Designing a nanobody against a YozE SAM-like domain

A surface that mixes carboxylates with hydrophobic side chains poses a chemical problem: a binder must cover the greasy patches while compensating any charged groups it takes out of water. The target here, a YozE SAM-like domain-containing protein from Lentilactobacillus, presents such a surface across its helices and loops. The binder is a 118-residue nanobody. All structures and binding changes are computed predictions, with nothing measured in the lab.

Target sequence: MDFYNWLMRFKDVSLPIGDLARDAKSDRSFPKGNLDWETLEKYIKSVNPQNPELEIVRNAFNYYLAEKSR

Starting nanobody: EVQLVESGGGLVQPGGSLTLSCAASGSISGYGRMAWYRQAPGKKRELVAGITTSRYTYYMDSVKGRFTISRDNAKNSVYLQMNSLRAEDTAVYYCAARKSFLTNDWYWGQGTLVTVSS

The predicted pose of the binder on its target:
């Protein structure tokens, strides 16, 4: 399961990861498929260079990697 | 397309309080990010505080513990409670909205002036 599809599990959650999931769902250009953090970070910065919420994205990706490694 | 109108600015003494309000022309529930920015003379516009649909909030360091952002989706409004005001808080304050942190489609109000002076 890739990060995008994993993230969609949270689209109805009233927490910061849910805010991210809903935003990613509405973005047709959001990266799909197997990706690393560096690629995701580069994408986020390309659409929002002064992103105050990048840590929310990093935390979500770290949870995804931890779950995927089990 | 949302239109935003700020109010509540004015002259206040150091240590005083003000509440800024931002009234939207339509529903803000579809705007996943609401924020307050400010711009002092000769300075770049800076993020003061932001709030998400889940009501997660973030603040610039210099206002943490003094300012509180909130949103009321039923009233299509966003607020900034400003306490313990200082001279350096003097600026034009802008309400801002965008649908997502993944877009550059910001909608801005006209601004409201806050002057903190003895």
């Amino acid at each position: 399961m890739d990060f995008y599809n994993w993230l969609m599990r949270f689209k109805d959650v009233s927490l910061p990861i849910g805010d991210l999931a809903r935003d990613a769902k509405s973005d047709r250009s959001f990266p799909k498929g197997n990706l690393d953090w560096e690629t995701l970070e580069k994408y986020i910065k390309s659409v929002n260079p002064q992103n105050p919420e990048l840590e929310i994205v990093r935390n979500a990706f770290n949870y995804y990697l931890a779950e995927k490694s089990r | 397309e949302v239109q935003l109108v700020e109010s509540g600015g004015g002259l206040v003494q150091p240590g005083g309080s003000l509440t800024l309000s931002c009234a939207a022309s339509g529903s803000i529930s579809g705007y996943g990010r609401m924020a307050w920015y400010r711009q002092a003379p000769g300075k770049k516009r800076e993020l003061v505080a932001g709030i998400t649909t889940s009501r997660y909030t973030y603040y610039m360091d210099s206002v943490k513990g003094r300012f509180t952002i909130s949103r009321d989706n039923a009233k299509n409004s966003v607020y900034l409670q400003m306490n313990s005001l200082r001279a350096e808080d003097t600026a034009v304050y802008y309400c801002a909205a965008r649908k997502s942190f993944l877009t550059n489609d910001w909608y801005w109000g006209q601004g409201t002036l806050v002057t903190v002076s003895s």

Numbering is sequential along each chain rather than following an antibody scheme, and substitutions always belong to the binder. Initially, the binder's CDR2 loop lies against target Asp19, Pro16 and Ile56, while CDR1 and CDR3 meet around target Asp23.

The first candidate is R33H. In CDR1, Arg33 forms salt bridges with target Asp23 and Glu53. Should R33H be adopted, the target is predicted to be held more tightly. His33 hydrogen-bonds to target Asp23 and rests against Asp19, while binder Phe101 shifts toward target Asp19, Glu53 and Ile56. The compact ring may fit well enough to outweigh the lost salt bridges. R33H is carried forward.

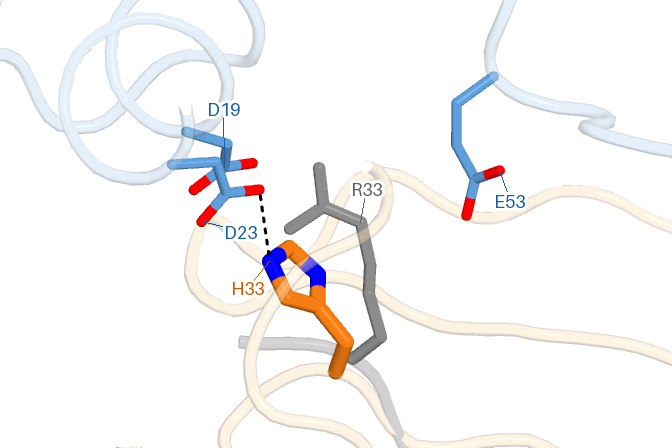
R33H beside target Asp19, Asp23 and Glu53, with the old side chain gray, the new one orange and target residues blue. In every panel, a dashed line is a polar contact in that particular model; the text goes by what most predictions agree on, which may be fewer bonds.

S54H/L102H alters two loops. Ser54 in CDR2 hydrogen-bonds to target Asp19, and Leu102 in CDR3 lies against target Asp23, Ala24 and Phe30. Against the best design so far, this variant loses heavily on predicted affinity. No reliable pose emerges. Histidine may be too bulky at 54 or too polar at 102.

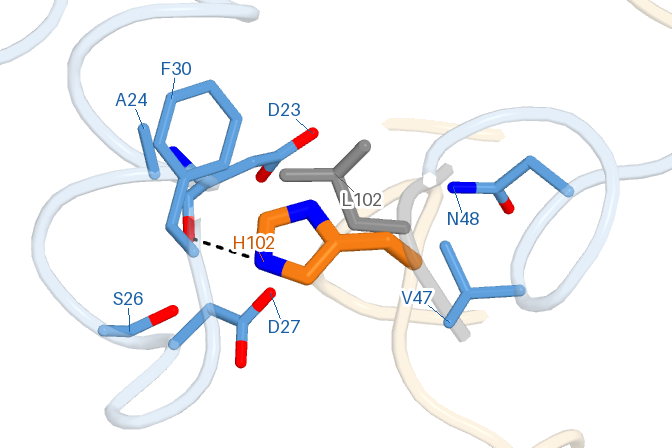
L102H with target Asp23, Ala24, Asp27 and Phe30.

F101L/L102Y changes that same leucine and its neighbor Phe101, which contacts target Asp19, Leu20, Glu53 and Ile56. With this pair, the binder is predicted to rank below the best design so far. Its placement is uncertain, but a smaller residue at 101 and a larger one at 102 plausibly spoil the loop's fit.

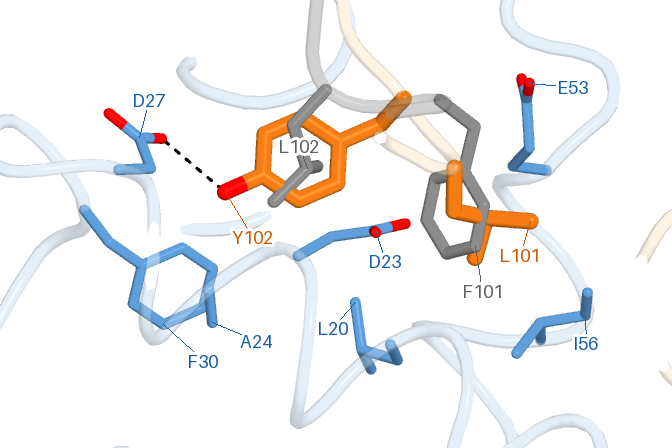
F101L/L102Y with target Leu20, Asp23, Phe30 and Ile56.

T53Q replaces a CDR2 threonine that only grazes target Asp19. The modelled grip neither tightens nor loosens appreciably. Gln53 merely brushes target Asp19 and Arg22, suggesting a peripheral position. Thr53 stays.

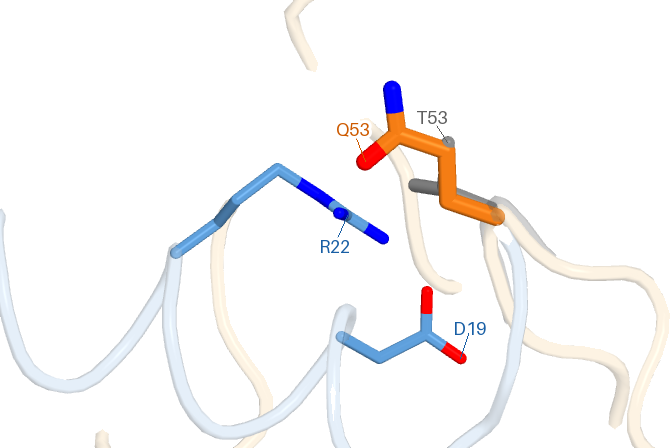
T53Q with target Asp19 and Arg22.

S100K/F101Y/T103R changes Phe101 and two CDR3 neighbors: Ser100, which rests on target Asp23, and Thr103, which skims target Val47 and Asn48. This candidate greatly underperforms the best design so far in predicted binding. It has no dependable pose. Positive charges might seem suited to an acidic site, but the added bulk, or a buried tyrosine hydroxyl, may cost more than they return.

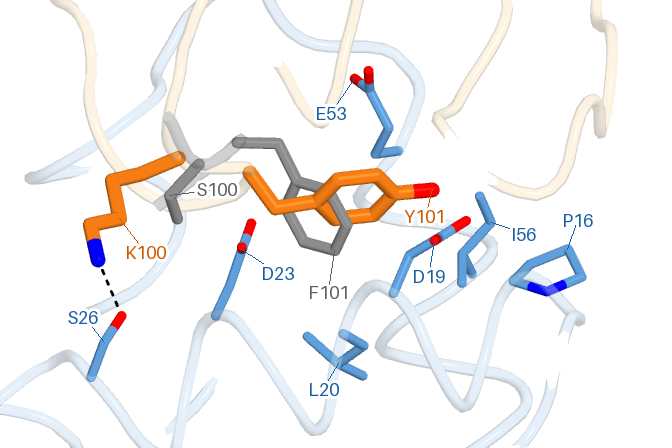
S100K/F101Y with target Leu20, Asp23, Glu53 and Ile56.

In T52D/S100E, the outgoing CDR2 residue Thr52 hydrogen-bonds to target Asp19, and Ser100 touches target Asp23. The computed outcome, relative to the best design so far, is a large loss. The complex cannot be modelled with confidence. Repulsion is a reasonable guess, since each substitution puts a carboxylate near another.

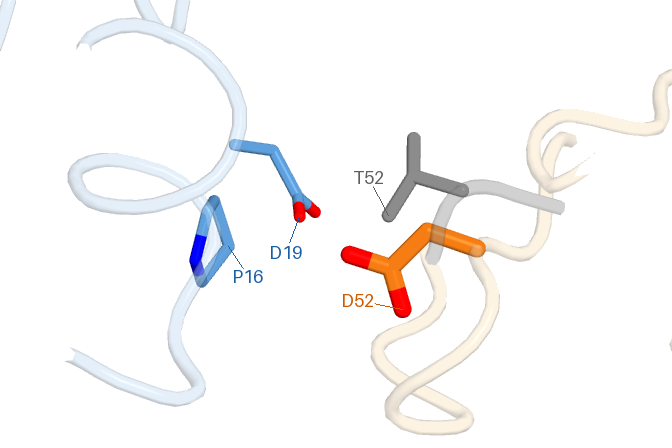
T52D with target Pro16 and Asp19.

Y58H/F101K replaces Phe101 along with CDR2's Tyr58, which covers target Pro52 and hydrogen-bonds to Glu53. Should the pair be adopted, the target is expected to be held far more weakly. No trustworthy arrangement is found. Lost hydrophobic packing could be responsible, although neither substitution is tested alone.

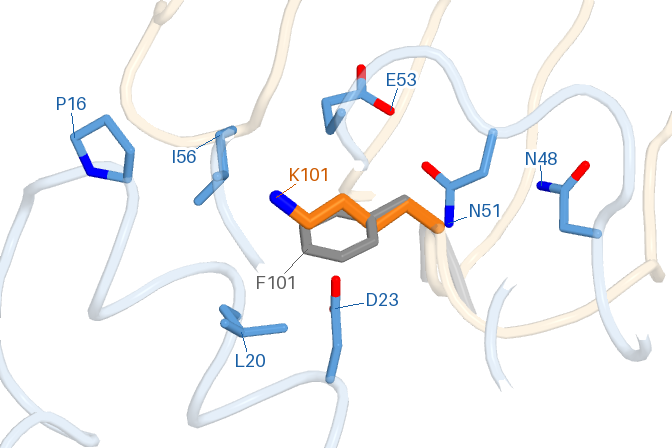
F101K with target Leu20, Asp23, Glu53 and Ile56.

T53S/R98K changes the lightly engaged Thr53 and CDR3's Arg98, which forms a salt bridge with target Glu53. The variant roughly ties with the best design so far on predicted affinity. Lys98 keeps the bridge, and Ser53 adds a hydrogen bond to target Asp19, perhaps only replacing one made by water. Neither substitution is kept.

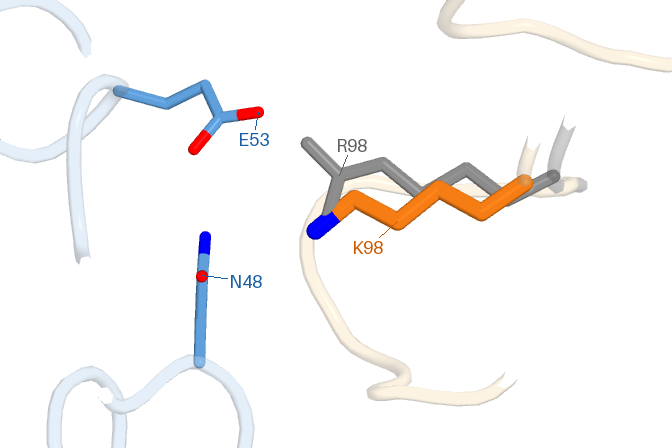
R98K with target Asn48 and Glu53.

T52Y puts an aromatic ring where Thr52 hydrogen-bonds to target Asp19. The predicted grip loosens. Tyr52 contacts target Asp19 and Ile56 and hydrogen-bonds to Glu53, but the original bond disappears. Binder His33 also loses its hold on target Asp23, and binder Tyr58 its packing on target Glu53. The large ring seems to make contacts at its neighbors' expense.

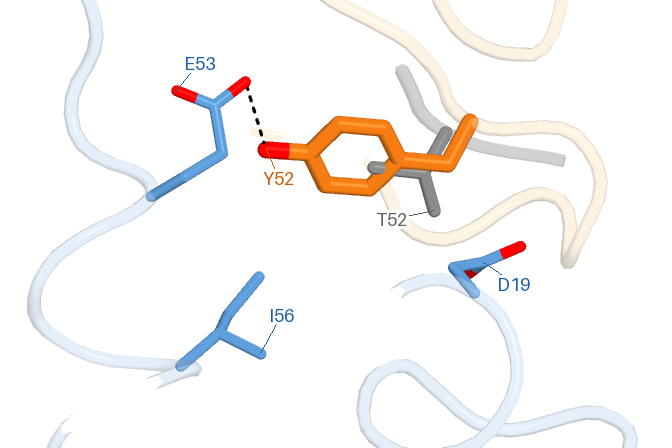
T52Y with target Asp19, Glu53 and Ile56.

T52R/Y56H/R98H involves Thr52's bond to target Asp19, Arg98's bridge to target Glu53, and CDR2's Tyr56, which lies across target Pro16 and Ile56. With these substitutions, the binder is predicted to rank far below the best design so far. With three changes and no credible pose, the cause is unresolved, though crowding at 52 would agree with T52Y.

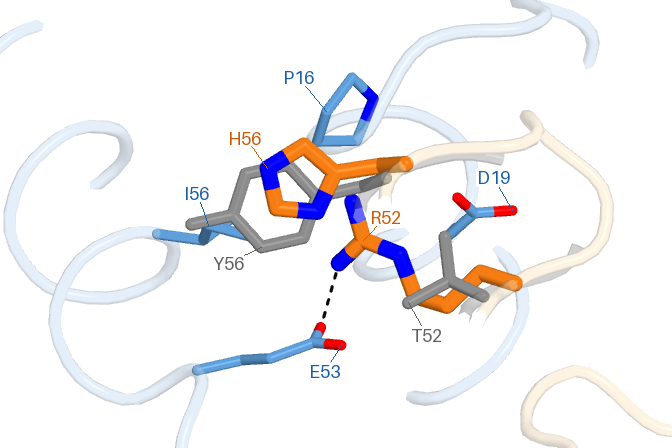
T52R/Y56H with target Pro16, Asp19, Glu53 and Ile56.

Y56G takes away the side chain covering target Pro16 and Ile56. This candidate underperforms the best design so far in modelled binding. Gly56 scarcely reaches target Pro16, so the ring probably supplies useful hydrophobic contact. Glycine may also make the loop floppier.

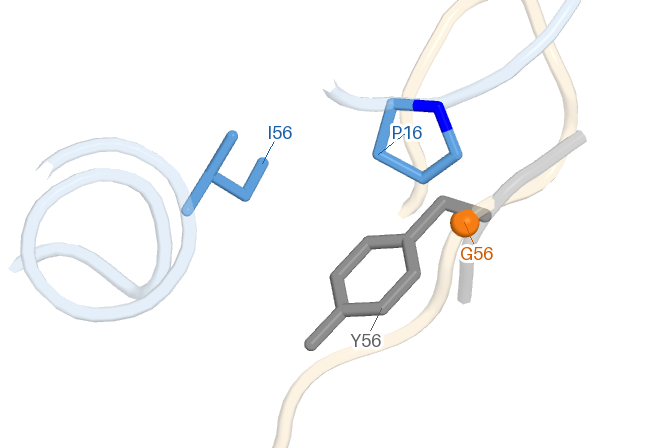
Y56G with target Pro16 and Ile56.

T53Q/R98I revisits Thr53, at the edge of target Asp19, and Arg98, paired with target Glu53. The computed outcome, against the best design so far, is a large gain. Gln53 remains peripheral, and Ile98 has no persistent target contact. Elsewhere, framework Leu47 gains a backbone hydrogen bond to target Gln50, Ser100 bonds to the backbone of target Asp23, and Phe101 reaches target Pro52, while Tyr58 lets go of target Glu53. Because T53Q alone changes little, R98I appears responsible, by itself or in concert with it, perhaps by letting the binder settle differently. Both are carried forward.

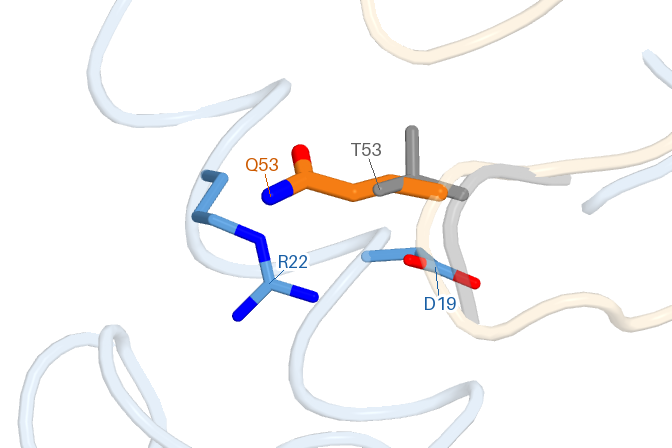
T53Q with target Asp19 and Arg22.

G30I/T52S changes Gly30, a CDR1 residue without lasting target contact, and Thr52, which touches and hydrogen-bonds to target Asp19. The modelled grip loosens sharply. Ser52 retains the hydrogen bond and Ile30 makes no stable contact, but binder Leu47 loses its bond to target Gln50, and Leu102 its contact with target Ile44. These changes hardly explain so large an effect; replacing glycine may strain CDR1.

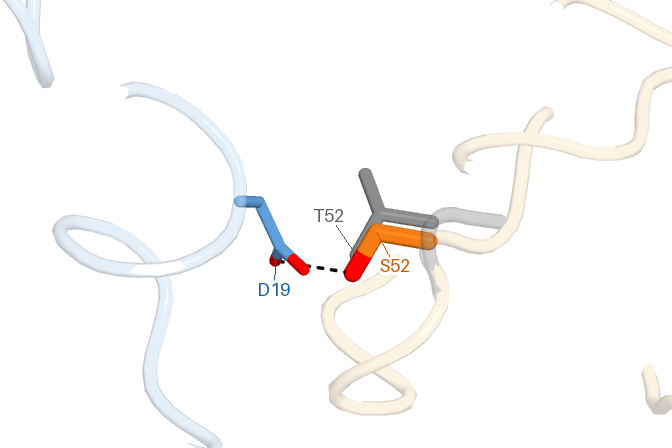
T52S with target Asp19.

Q53D/Y56I replaces Gln53, near target Asp19 and Arg22, and Tyr56, over target Pro16 and Ile56. Compared with the best design so far, the variant loses greatly on predicted affinity. Its binding mode is uncertain. The new acid may repel target Asp19, or isoleucine may cover less surface than the ring.

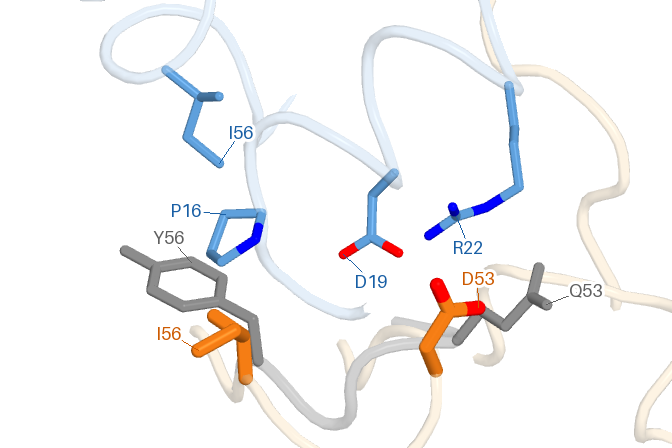
Q53D/Y56I laid onto the earlier design's pose, with target Pro16, Asp19, Arg22 and Ile56.

H33E/S100R/W106S changes His33 and Ser100, both hydrogen-bonded to target Asp23, and CDR3's Trp106, which brushes target Asn48. With this trio, the binder is expected to rank far below the best design so far. No convincing complex results, possibly because an acid and a bulky arginine disrupt the bonding around target Asp23.

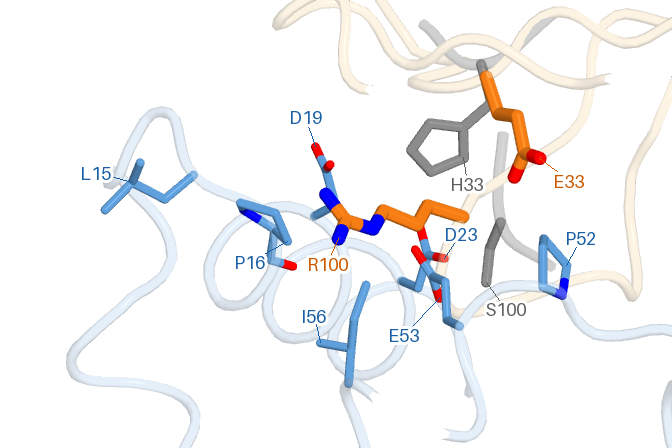
H33E/S100R laid onto the earlier design's pose, with target Asp19, Asp23 and Glu53.

M34L/T52S/N104T changes Thr52, the partner of target Asp19, plus Met34 in CDR1 and Asn104 in CDR3, neither of which now contacts the target consistently. This candidate outperforms the best design so far in predicted binding. Ser52 preserves threonine's contacts, while Leu34 and Thr104 make no lasting ones. Binder Tyr58 regains target Glu53 and Phe101 meets target Asn51, though His33 leaves target Asp19. Subtle loop adjustment is plausible, but no single substitution can take the credit. The result also casts suspicion on G30I in the earlier pairing with T52S. All three substitutions are kept.

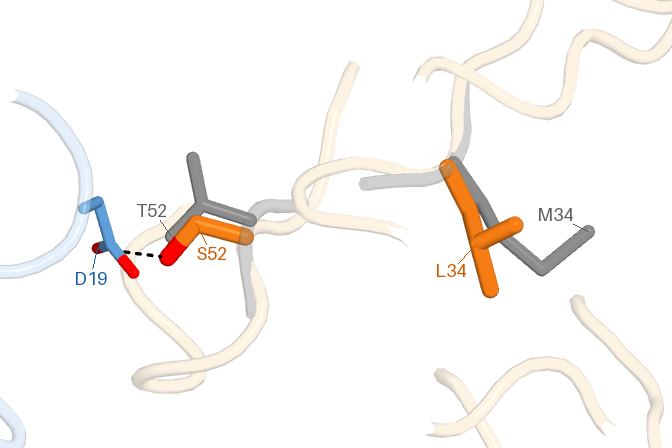
M34L/T52S with target Asp19.

The best design overall carries R33H/M34L/T52S/T53Q/R98I/N104T. Its interface is modelled confidently, and it is predicted to bind far better than the starting nanobody.

Final sequence: EVQLVESGGGLVQPGGSLTLSCAASGSISGYGHLAWYRQAPGKKRELVAGISQSRYTYYMDSVKGRFTISRDNAKNSVYLQMNSLRAEDTAVYYCAAIKSFLTTDWYWGQGTLVTVSS

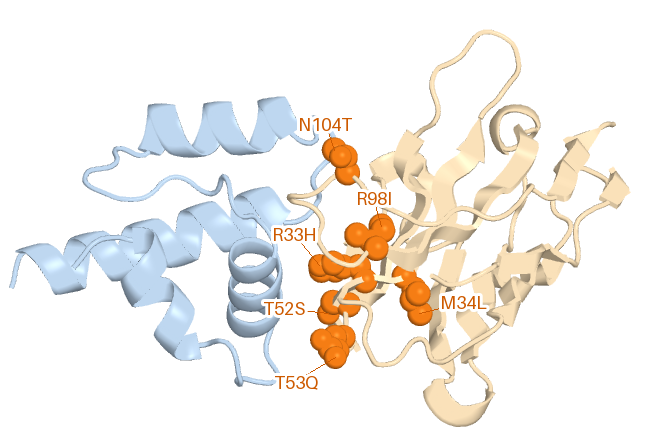
The whole final complex, with the target pale blue, the binder pale orange and side chains that differ from the start as orange spheres.

The predictions favor meeting this target's acids with compact hydrogen-bonding residues: binder Ser52 and Ser54 at target Asp19, and binder His33 and Ser100 at target Asp23. Salt bridges appear dispensable, since two of the gains accompany their removal, and binder position 98 does well with an uncharged isoleucine.

Around that polar center, the predictions favor aromatic and hydrophobic cover: binder Tyr56 on target Pro16 and Ile56, binder Tyr58 and Phe101 around target Pro52 and Glu53, and binder Leu102 against target Ala24, Phe30 and Ile44. They disfavor bulk at binder position 52 and removal of the ring at 56. On the weaker evidence of combined substitutions, they also disfavor acids facing target Asp19 or Asp23, long charged side chains at binder position 100, and the tested replacements of binder Gly30, Phe101 and Leu102.